# A nanobody against a flavin reductase-like protein

The surface our binder covers has a floor of strands, with acidic residues in and around them. On one side lies a loop offering valine, methionine and proline, and on another, a tail bearing a tryptophan. It belongs to a bacterial flavin reductase-like domain-containing protein. Every structure and outcome we will discuss is computed, with no experiment to confirm it.

Here is the target: MDGEIQAARREVSQPQQMPQLPGSPKELEGVEQALLALSYGVHVIGSRSSDGTLNAMLADWVMQVSFKPRLIAVAIENDARTLRFIRETNAFTVNLLHEKDGPEIARKVVMPSEGSKVRGRSEEAAAKVIDKLAEIPYGLHKSGCPVLDKGLGWIACQAEQFFPAGDHTIVVGRCVEGERLRPGEMLIERDLGWEYGG

And the starting nanobody: QVQLVESGGGLVQAGGSLRLSCTASGRISHRSIMAWFRQAPGKEREFLATVFLGSGITYYMDSVKGRFTISRDKGKNTVYLQMDSLKPEDTAVYYCTAQPIFGQGTEYWGQGTQVTVSS

Predicted structure:
């Protein structure tokens, strides 16, 4: 009988301690410069609140993170209206901007809208809400989220997980429906010249 | 935490000029825009002009294009609205705002500065 071998278990080494935080302002400037070299597509995230209010958010921090199932990740600021809407309804759309008409769409999403067209329950809500869709043609996906009429394509997503990431939350959504609308290339951030990450 | 403070409002005769300033306390990311709005008595708040803080690119509504110029002090937390050829219908409270280009973080609003254009 082979006695129970409390086999020479290799002692599992402790994970290496995380590096110290960056030091001087000059070292942080180097990180910022390197981060500016990252390339991103330009997207519009469509969402809907539980009371039916629509929103659109220009986004560059979007990436596919799985093939099976198909998952997409979007990093959204913690105090963003879009994040609140996604938490309420677990639905959003990713609208891929086209190189040709995308710059105009991006500008209209970023620009504060004229007047108030959003119906809120309070005067404060109405006064603070900017209608990001006022001059952008769109339809509604069956989730109630806006899908832009124009662009390279769109993906309807069901939010599955939310991961804290500093001053952002990474929303992981399952891709449940989508369409490539036309040939051509996606608008990329560098072509806008609006710059800056980090 | 950013606080926006507008200044430079006042009374001016039609055809005159006025320069508004908006200074932010605290740091505003280069990934942001700053913009001017106005609200006349009994009317809804109206977008006027914006500047992209990183690039300096500007955009104007047609109602003010050619008469108003938005600008920024590169390296400082200040934007300006130069208003020329003023008309009585430009009478309003003028507000400065700041918000990110990508994502929708906190939108910051100033308390406003009154501009009155007399005929």
């Amino acid at each position: 009988m082979d006695g129970e071998i409390q086999a020479a278990r290799r002692e599992v080494s402790q994970p290496q301690q995380m590096p110290q935080l960056p030091g001087s302002p000059k070292e942080l400037e180097g990180v910022e410069q390197a981060l500016l070299a990252l390339s991103y597509g330009v997207h519009v995230i469509g969402s809907r609140s539980s009371d039916g209010t629509l929103n659109a958010m220009l986004a560059d921090w979007v990436m596919q993170v799985s093939f099976k199932p198909r998952l997409i990740a979007v990093a959204i600021e913690n105090d963003a209206r879009t994040l609140r809407f996604i938490r309420e309804t677990n639905a959003f759309t990713v609208n891929l901007l086209h190189e040709k008409d995308g710059p105009e769409i991006a500008r209209k999403v970023v620009m504060p809208s004229e007047g108030s067209k959003v119906r809120g329950r309070s005067e404060e809500a109405a006064a603070k809400v900017i209608d990001k869709l006022a001059e952008i043609p769109y339809g509604l996906h069956k989730s109630g989220c806006p899908v832009l009429d124009k662009g390279l394509g769109w993906i309807a997503c069901q939010a599955e997980q939310f991961f804290p990431a500093g001053d952002h939350t990474i929303v992981v959504g399952r891709c449940v429906e989508g369409e490539r609308l036309r040939p051509g290339e996606m608008l990329i951030e560098r072509d806008l010249g609006w710059e800056y990450g980090g | 935490q950013v606080q926006l403070v507008e200044s430079g409002g006042g009374l001016v005769q039609a055809g005159g000029s006025l320069r508004l300033s908006c200074t932010a306390s605290g740091r505003i990311s280069h990934r942001s825009i700053m913009a001017w709005f106005r609200q006349a008595p009994g009317k809804e708040r109206e977008f006027l002009a914006t500047v992209f803080l990183g690039s300096g690119i500007t955009y104007y509504m047609d109602s003010v294009k050619g008469r108003f110029t938005i600008s920024r002090d590169k390296g400082k937390n200040t934007v300006y609205l130069q208003m020329d050829s003023l008309k009585p219908e430009d009478t309003a409270v003028y507000y400065c705002t700041a918000q990110p280009i990508f994502g929708q973080g906190t939108e910051y609003w100033g308390q406003g500065t009154q501009v009155t254009v007399s005929s």

Each step mutates the current lead, the best design so far. Mutations are always in the binder, and the partners they touch are always in the target.

## CDR3 and the strands

We begin with G103N in CDR3, where glycine makes a backbone hydrogen bond to L58. Predicted affinity increases, and this becomes the current lead. Asparagine keeps that bond, adds backbone pairing with E77, and bonds to both the side chain and backbone of D60. Its short amide probably suits the polar groups along these strands.

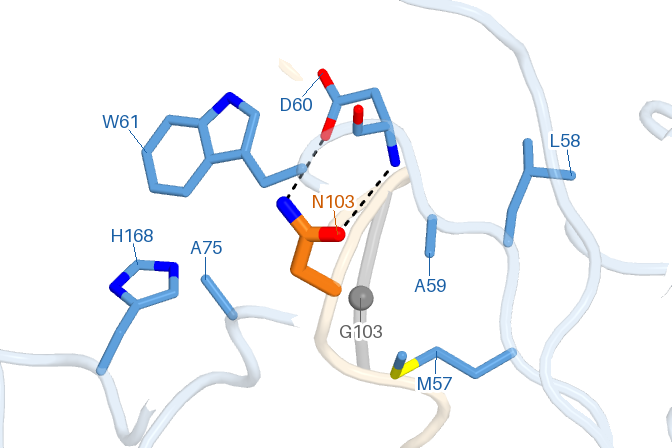
G103N near L58, D60 and W61, with the old side chain gray, the new one orange and target residues blue. Each close-up shows one of several predicted models, with close polar atoms joined by dashes; the text follows the consensus of the predictions, so the two can differ.

Next door, F102G removes a ring that rests against L58, A59, D60 and E189. Predicted affinity decreases sharply. No reliable pose emerges, so we can only infer that lost packing and a floppier loop are responsible.

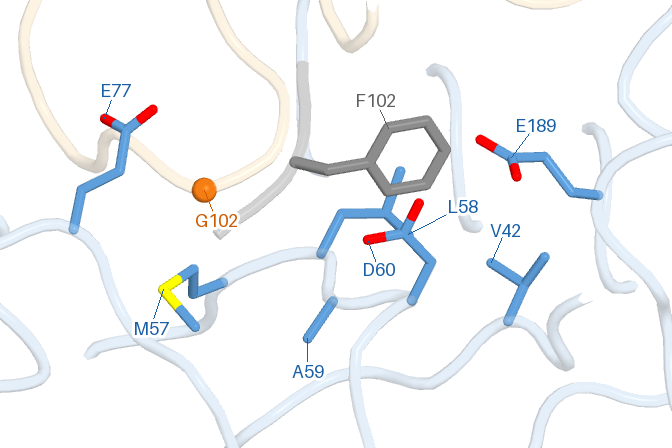
F102G among target residues L58, A59, D60 and E189.

Now take R31S+F102M, which replaces the same ring along with a CDR1 arginine salt-bridged to D60, E189 and E195. The pair is far inferior by the score. The binder shifts, with serine reaching Y196 and G197 and methionine covering much of the ring's site. Losing either the charge or the ring could explain it.

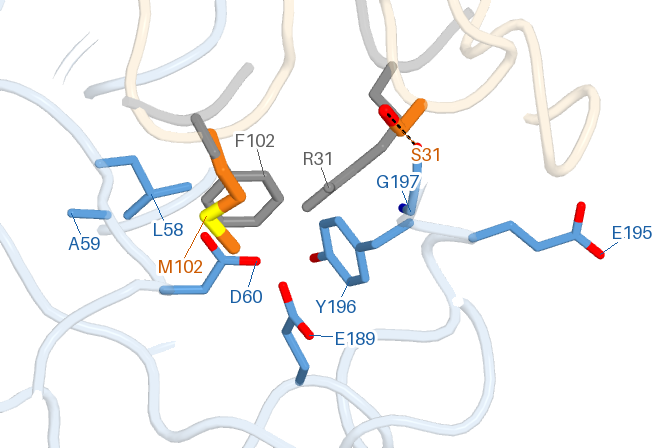
R31S+F102M near D60, E189, E195 and Y196.

## CDR2 and the tail

In T50L+F52G+I57D, the original threonine contacts M111, the phenylalanine lies against W194, and the isoleucine grazes G193. Predicted affinity decreases. In a shifted pose, D57 bonds to the W194 backbone, but L50 and G52 hardly reach the target. The new bond may not repay the lost packing.

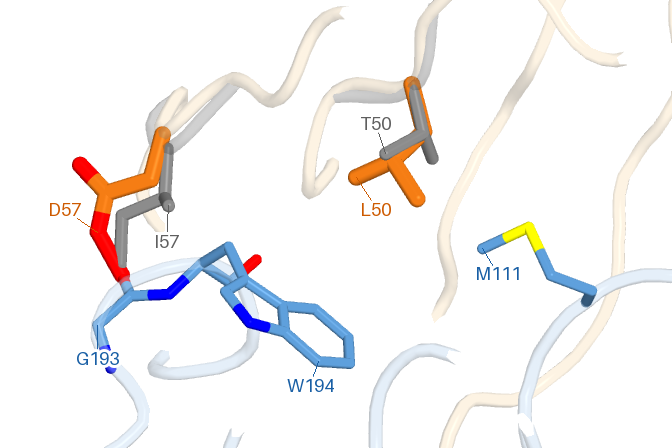
T50L and I57D near M111, G193 and W194, with the old binder laid onto the new pose.

## Around the target's D60 and E77

What about N103T, replacing the amide that bonds to D60? It is inferior by the score. Threonine keeps the backbone pairing with L58 and E77 but loses D60, suggesting that the side chain's reach matters.

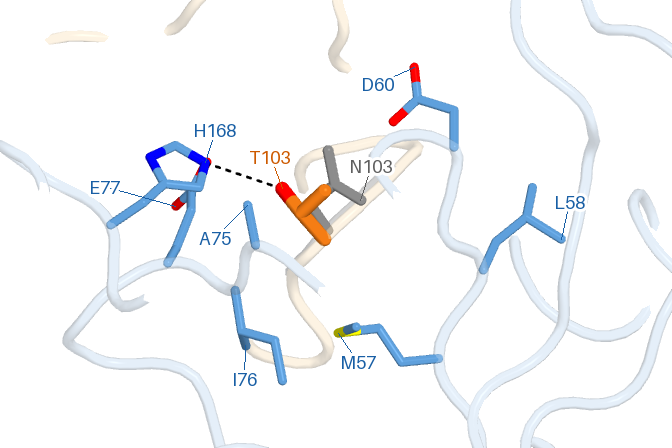
N103T beside L58, D60 and E77.

R31K exchanges the arginine facing D60, E189 and E195 for another base. Predicted affinity is essentially unchanged, and the current lead keeps arginine. Lysine still bridges to D60 and E189, so a long, positive side chain may be enough.

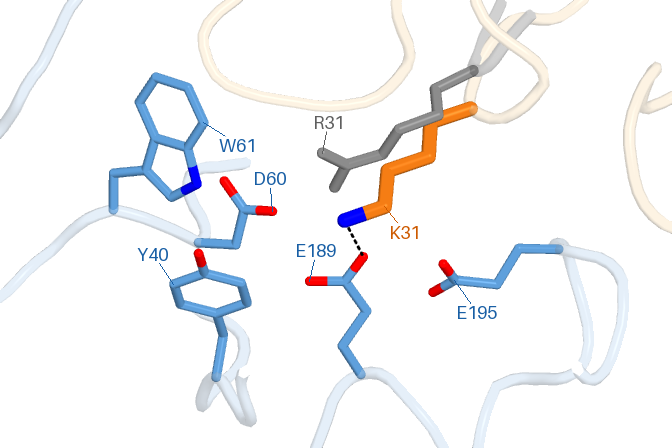
R31K with D60, E189 and E195.

The next step is I33R+Y59I+N103S. Beforehand, I33 touches V110, Y59 lies against R107 and M111, and N103 bonds to D60. Here predicted affinity decreases. The pose moves, R33 bonds to the V110 backbone, I59 retains only R107, and serine loses D60. That last loss echoes threonine, though the other mutations may contribute.

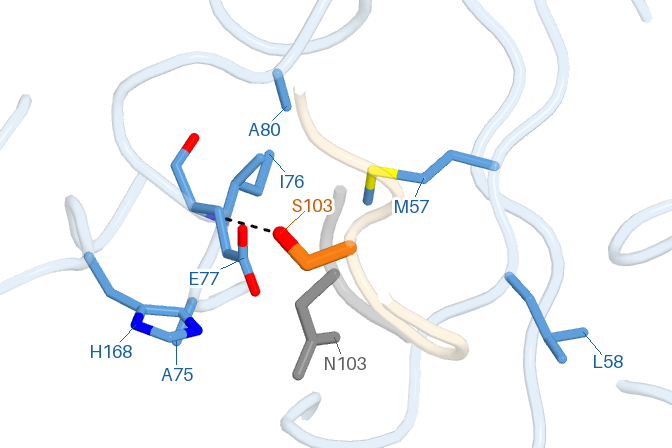
N103S near M57, L58, I76 and E77.

Q99K+Q104S replaces two CDR3 glutamines. Q99 bonds to V110 and K132, and Q104 to E77, D79 and A80. The result is superior by the score, and both mutations carry forward. Lysine keeps the V110 backbone bond and meets P112, while serine holds on to E77. The binder also resettles, pairing its S55 backbone with W194. That new seating may be the benefit, but we cannot assign it to either mutation.

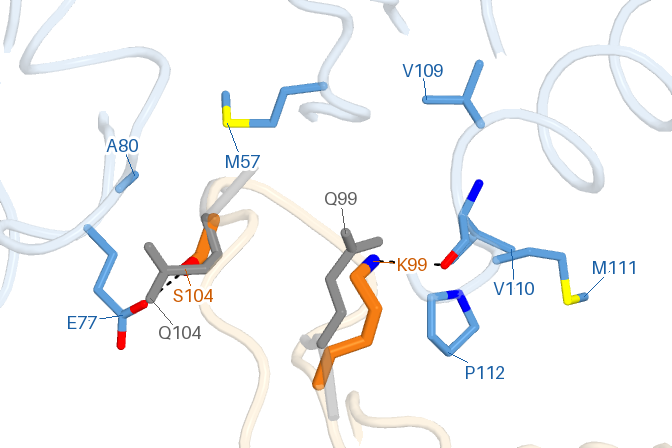
Q99K+Q104S with E77, A80, V110 and P112.

Consider T50F+S55H+N103Q, which enlarges three residues: T50 against M111, S55 along G193, W194 and Y196, and N103 at D60. We see a large decrease in predicted affinity. Crowding is plausible, but without a dependable pose there are no contacts to check.

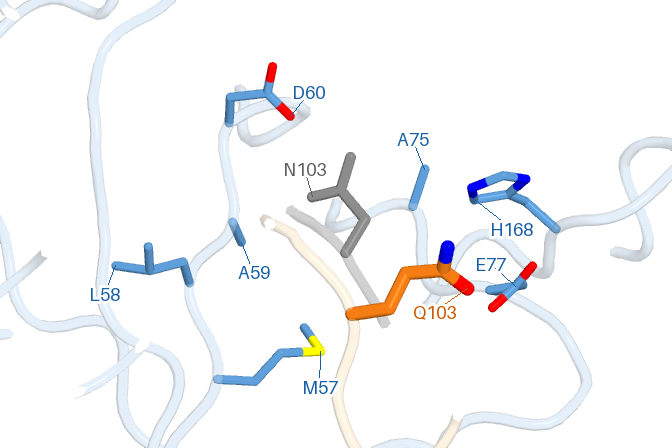
N103Q near L58, D60 and E77, with the variant laid onto the earlier design's pose.

## The rim and the floor

We turn to Y59E+E107Q+Y108R. The binder's Y59 leans on the target's R107, its own E107 touches P112 and S113, and Y108 has no consistent partner. Predicted affinity increases, and all three join the current lead. E59 forms a salt bridge with R107, R108 forms one with D79, and Q107 keeps the old contacts. Elsewhere, the binder's R27 pairs with E32. Better charge matching is the likely reason, though no mutation is tested alone.

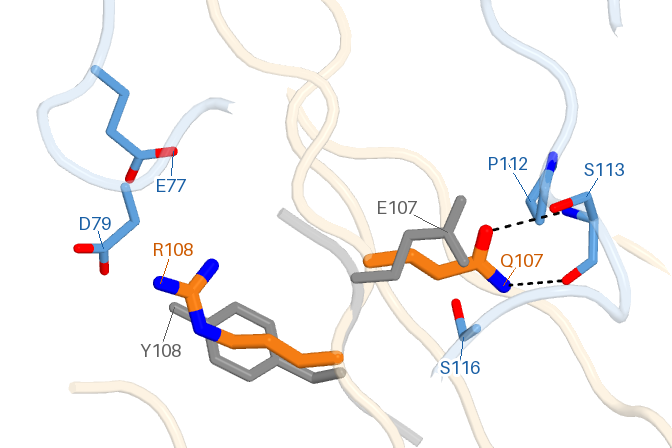
E107Q and Y108R near D79, P112 and S113.

With R31Q+N103A+T106N, we alter the arginine bridging D60 and E195, the asparagine bonded to D60 and W61, and a threonine bonded to the D79 backbone. By the score, this is far inferior. Q31 merely rests on E195, A103 keeps only backbone pairing, and N106 skims D79 and R81. Leaving D60 without these polar partners probably accounts for part of the drop.

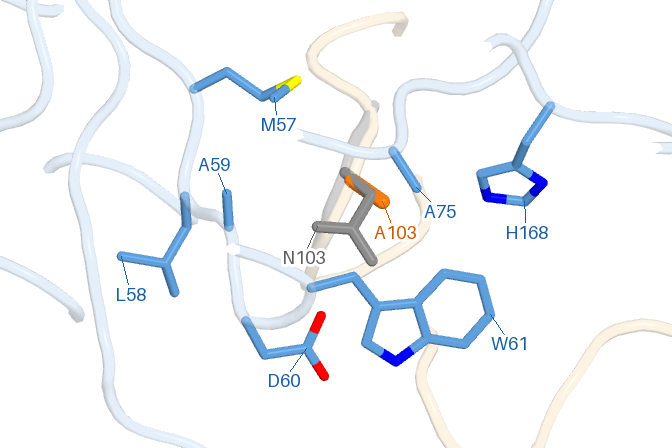
N103A beside L58, D60 and W61.

## Between the tail and the strands

G54I+S55D changes a CDR2 glycine that brushes the tail and the serine hydrogen-bonded to W194. Predicted affinity decreases steeply. Isoleucine contacts W194, but aspartate loses the serine's bonds, and the binder's R31 lets go of E195. Bulk at 54 may displace the loop, or E195 may repel the new acid.

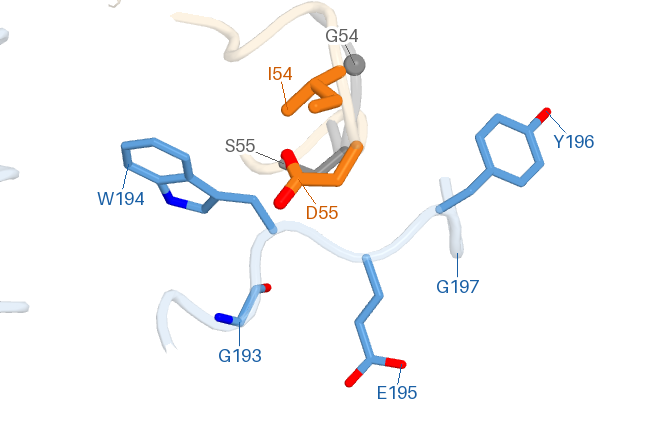
G54I+S55D along G193, W194, E195 and Y196.

R31H+N103S returns to the arginine and asparagine that share D60. The variant is far inferior by the score. Histidine bonds to E195 and serine to the L58 and A75 backbones, but neither holds D60. Histidine, shorter and mostly neutral, is presumably a poorer substitute for arginine than lysine is.

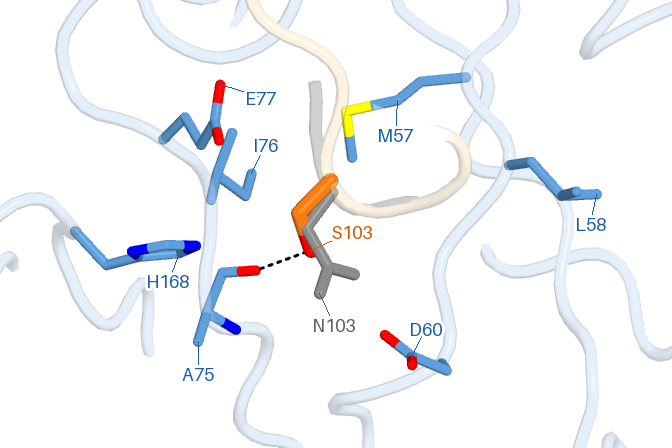
N103S near L58, D60 and A75.

In H30Y+K99Q+N103G, two positions revert to their starting residues. Going in, H30 touches L36, K99 meets V110 and P112, and N103 bonds to D60 and W61. Predicted affinity decreases greatly. Tyrosine adds contact with E195, but Q99 keeps only its V110 backbone bond and G103 only its L58 pairing. The binder's S104 also loses E77, suggesting a looser CDR3.

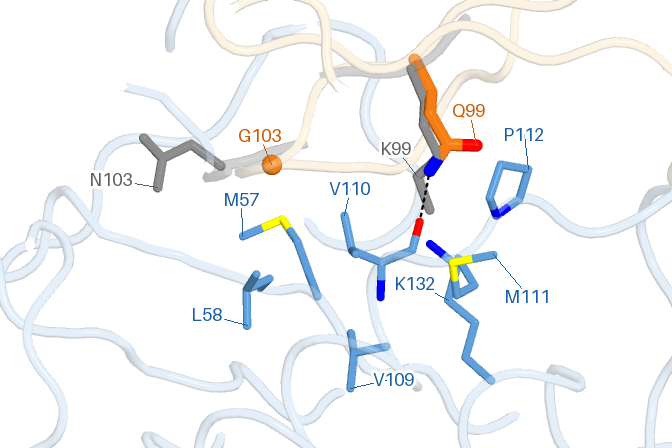
K99Q and N103G with L58, V110 and P112.

F102I on its own puts a branched hydrophobe where the ring spans L58, A59, D60, E189 and E195. It proves far inferior by the score. Isoleucine retains the first three partners but misses E189 and E195. Apparently this site rewards the ring's size and shape beyond simple hydrophobicity.

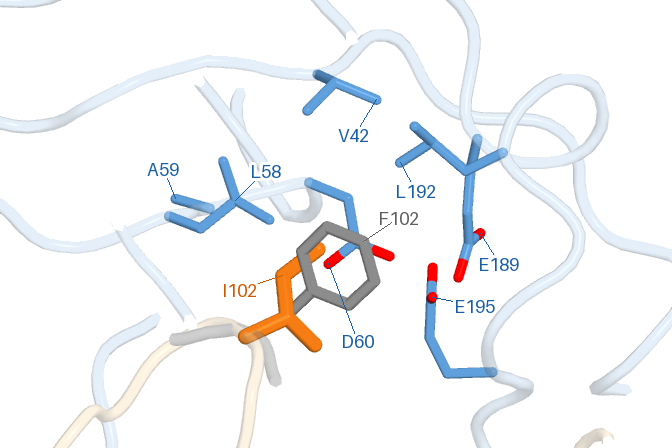
F102I among L58, D60, E189 and E195.

Back in CDR2, T50P+G54F+S55N replaces the threonine on M111, the glycine beside the tail and the serine on W194. There is a large decrease in predicted affinity. Proline still meets M111 and phenylalanine reaches R107 and W194, yet N55 finds no lasting partner, and R31 again loses E195. Added packing seems unable to replace those polar links.

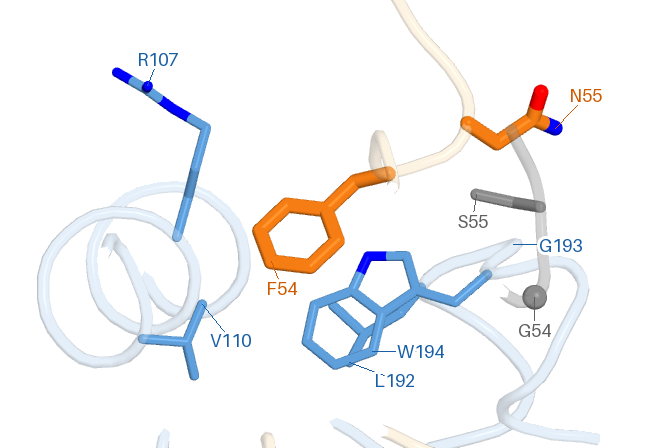
G54F and S55N near R107 and W194, with the old binder laid onto the new pose.

R31L+G54Y+K99V swaps the arginine at D60 and E195, the same glycine, and the lysine at V110 and P112. This combination is inferior by the score. Leucine contacts E195 and G197, tyrosine meets L36 and E195, and valine keeps P112. The cost plausibly comes from losing the salt bridges at 31 and backbone bonding to V110 and W194.

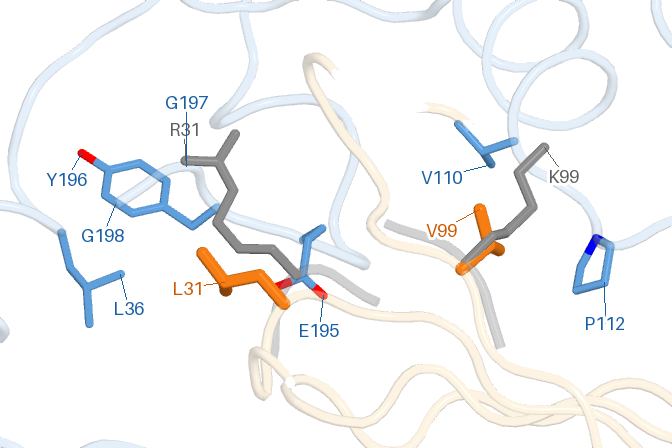
R31L and K99V near V110, P112, E195 and G197.

## The whole interface

The best design overall carries Y59E+Q99K+G103N+Q104S+E107Q+Y108R. It is far superior to the start by the score, and its interface is predicted with confidence.

Its sequence is: QVQLVESGGGLVQAGGSLRLSCTASGRISHRSIMAWFRQAPGKEREFLATVFLGSGITEYMDSVKGRFTISRDKGKNTVYLQMDSLKPEDTAVYYCTAKPIFNSGTQRWGQGTQVTVSS

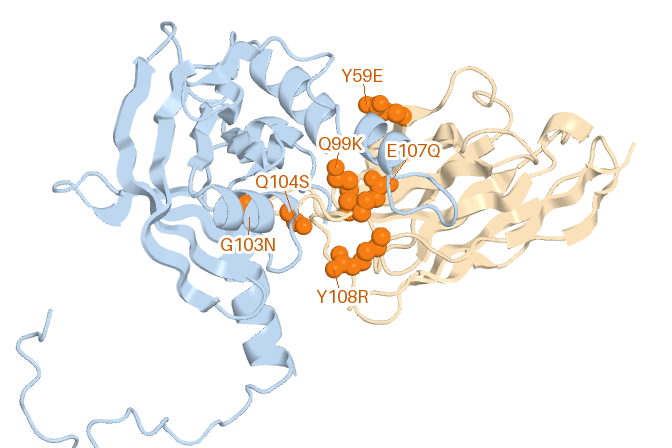
The final complex, with the target pale blue, the binder pale orange and side chains that differ from the start as orange spheres.

So what does this target want? At the center, the predictions favor phenylalanine at binder position 102 and asparagine at 103, one for broad packing and the other for hydrogen bonds around D60. Single mutations support both. They also favor a long, positive residue at 31, either arginine or lysine, facing the target's acids.

The remaining preferences rest on combined mutations and are less certain. Toward the tail, the predictions favor an aromatic at 52, glycine at 54 and serine at 55. In CDR3 they favor lysine at 99 together with serine at 104. At the rim they favor an acid at 59 opposite the target's R107 and a base at 108 opposite D79, alongside neutral glutamine at 107.

By the same predictions, we should avoid removing the ring at 102, replacing the asparagine at 103, neutralizing 31, or adding bulk at 54 and 55 at the expense of hydrogen bonds to the tail.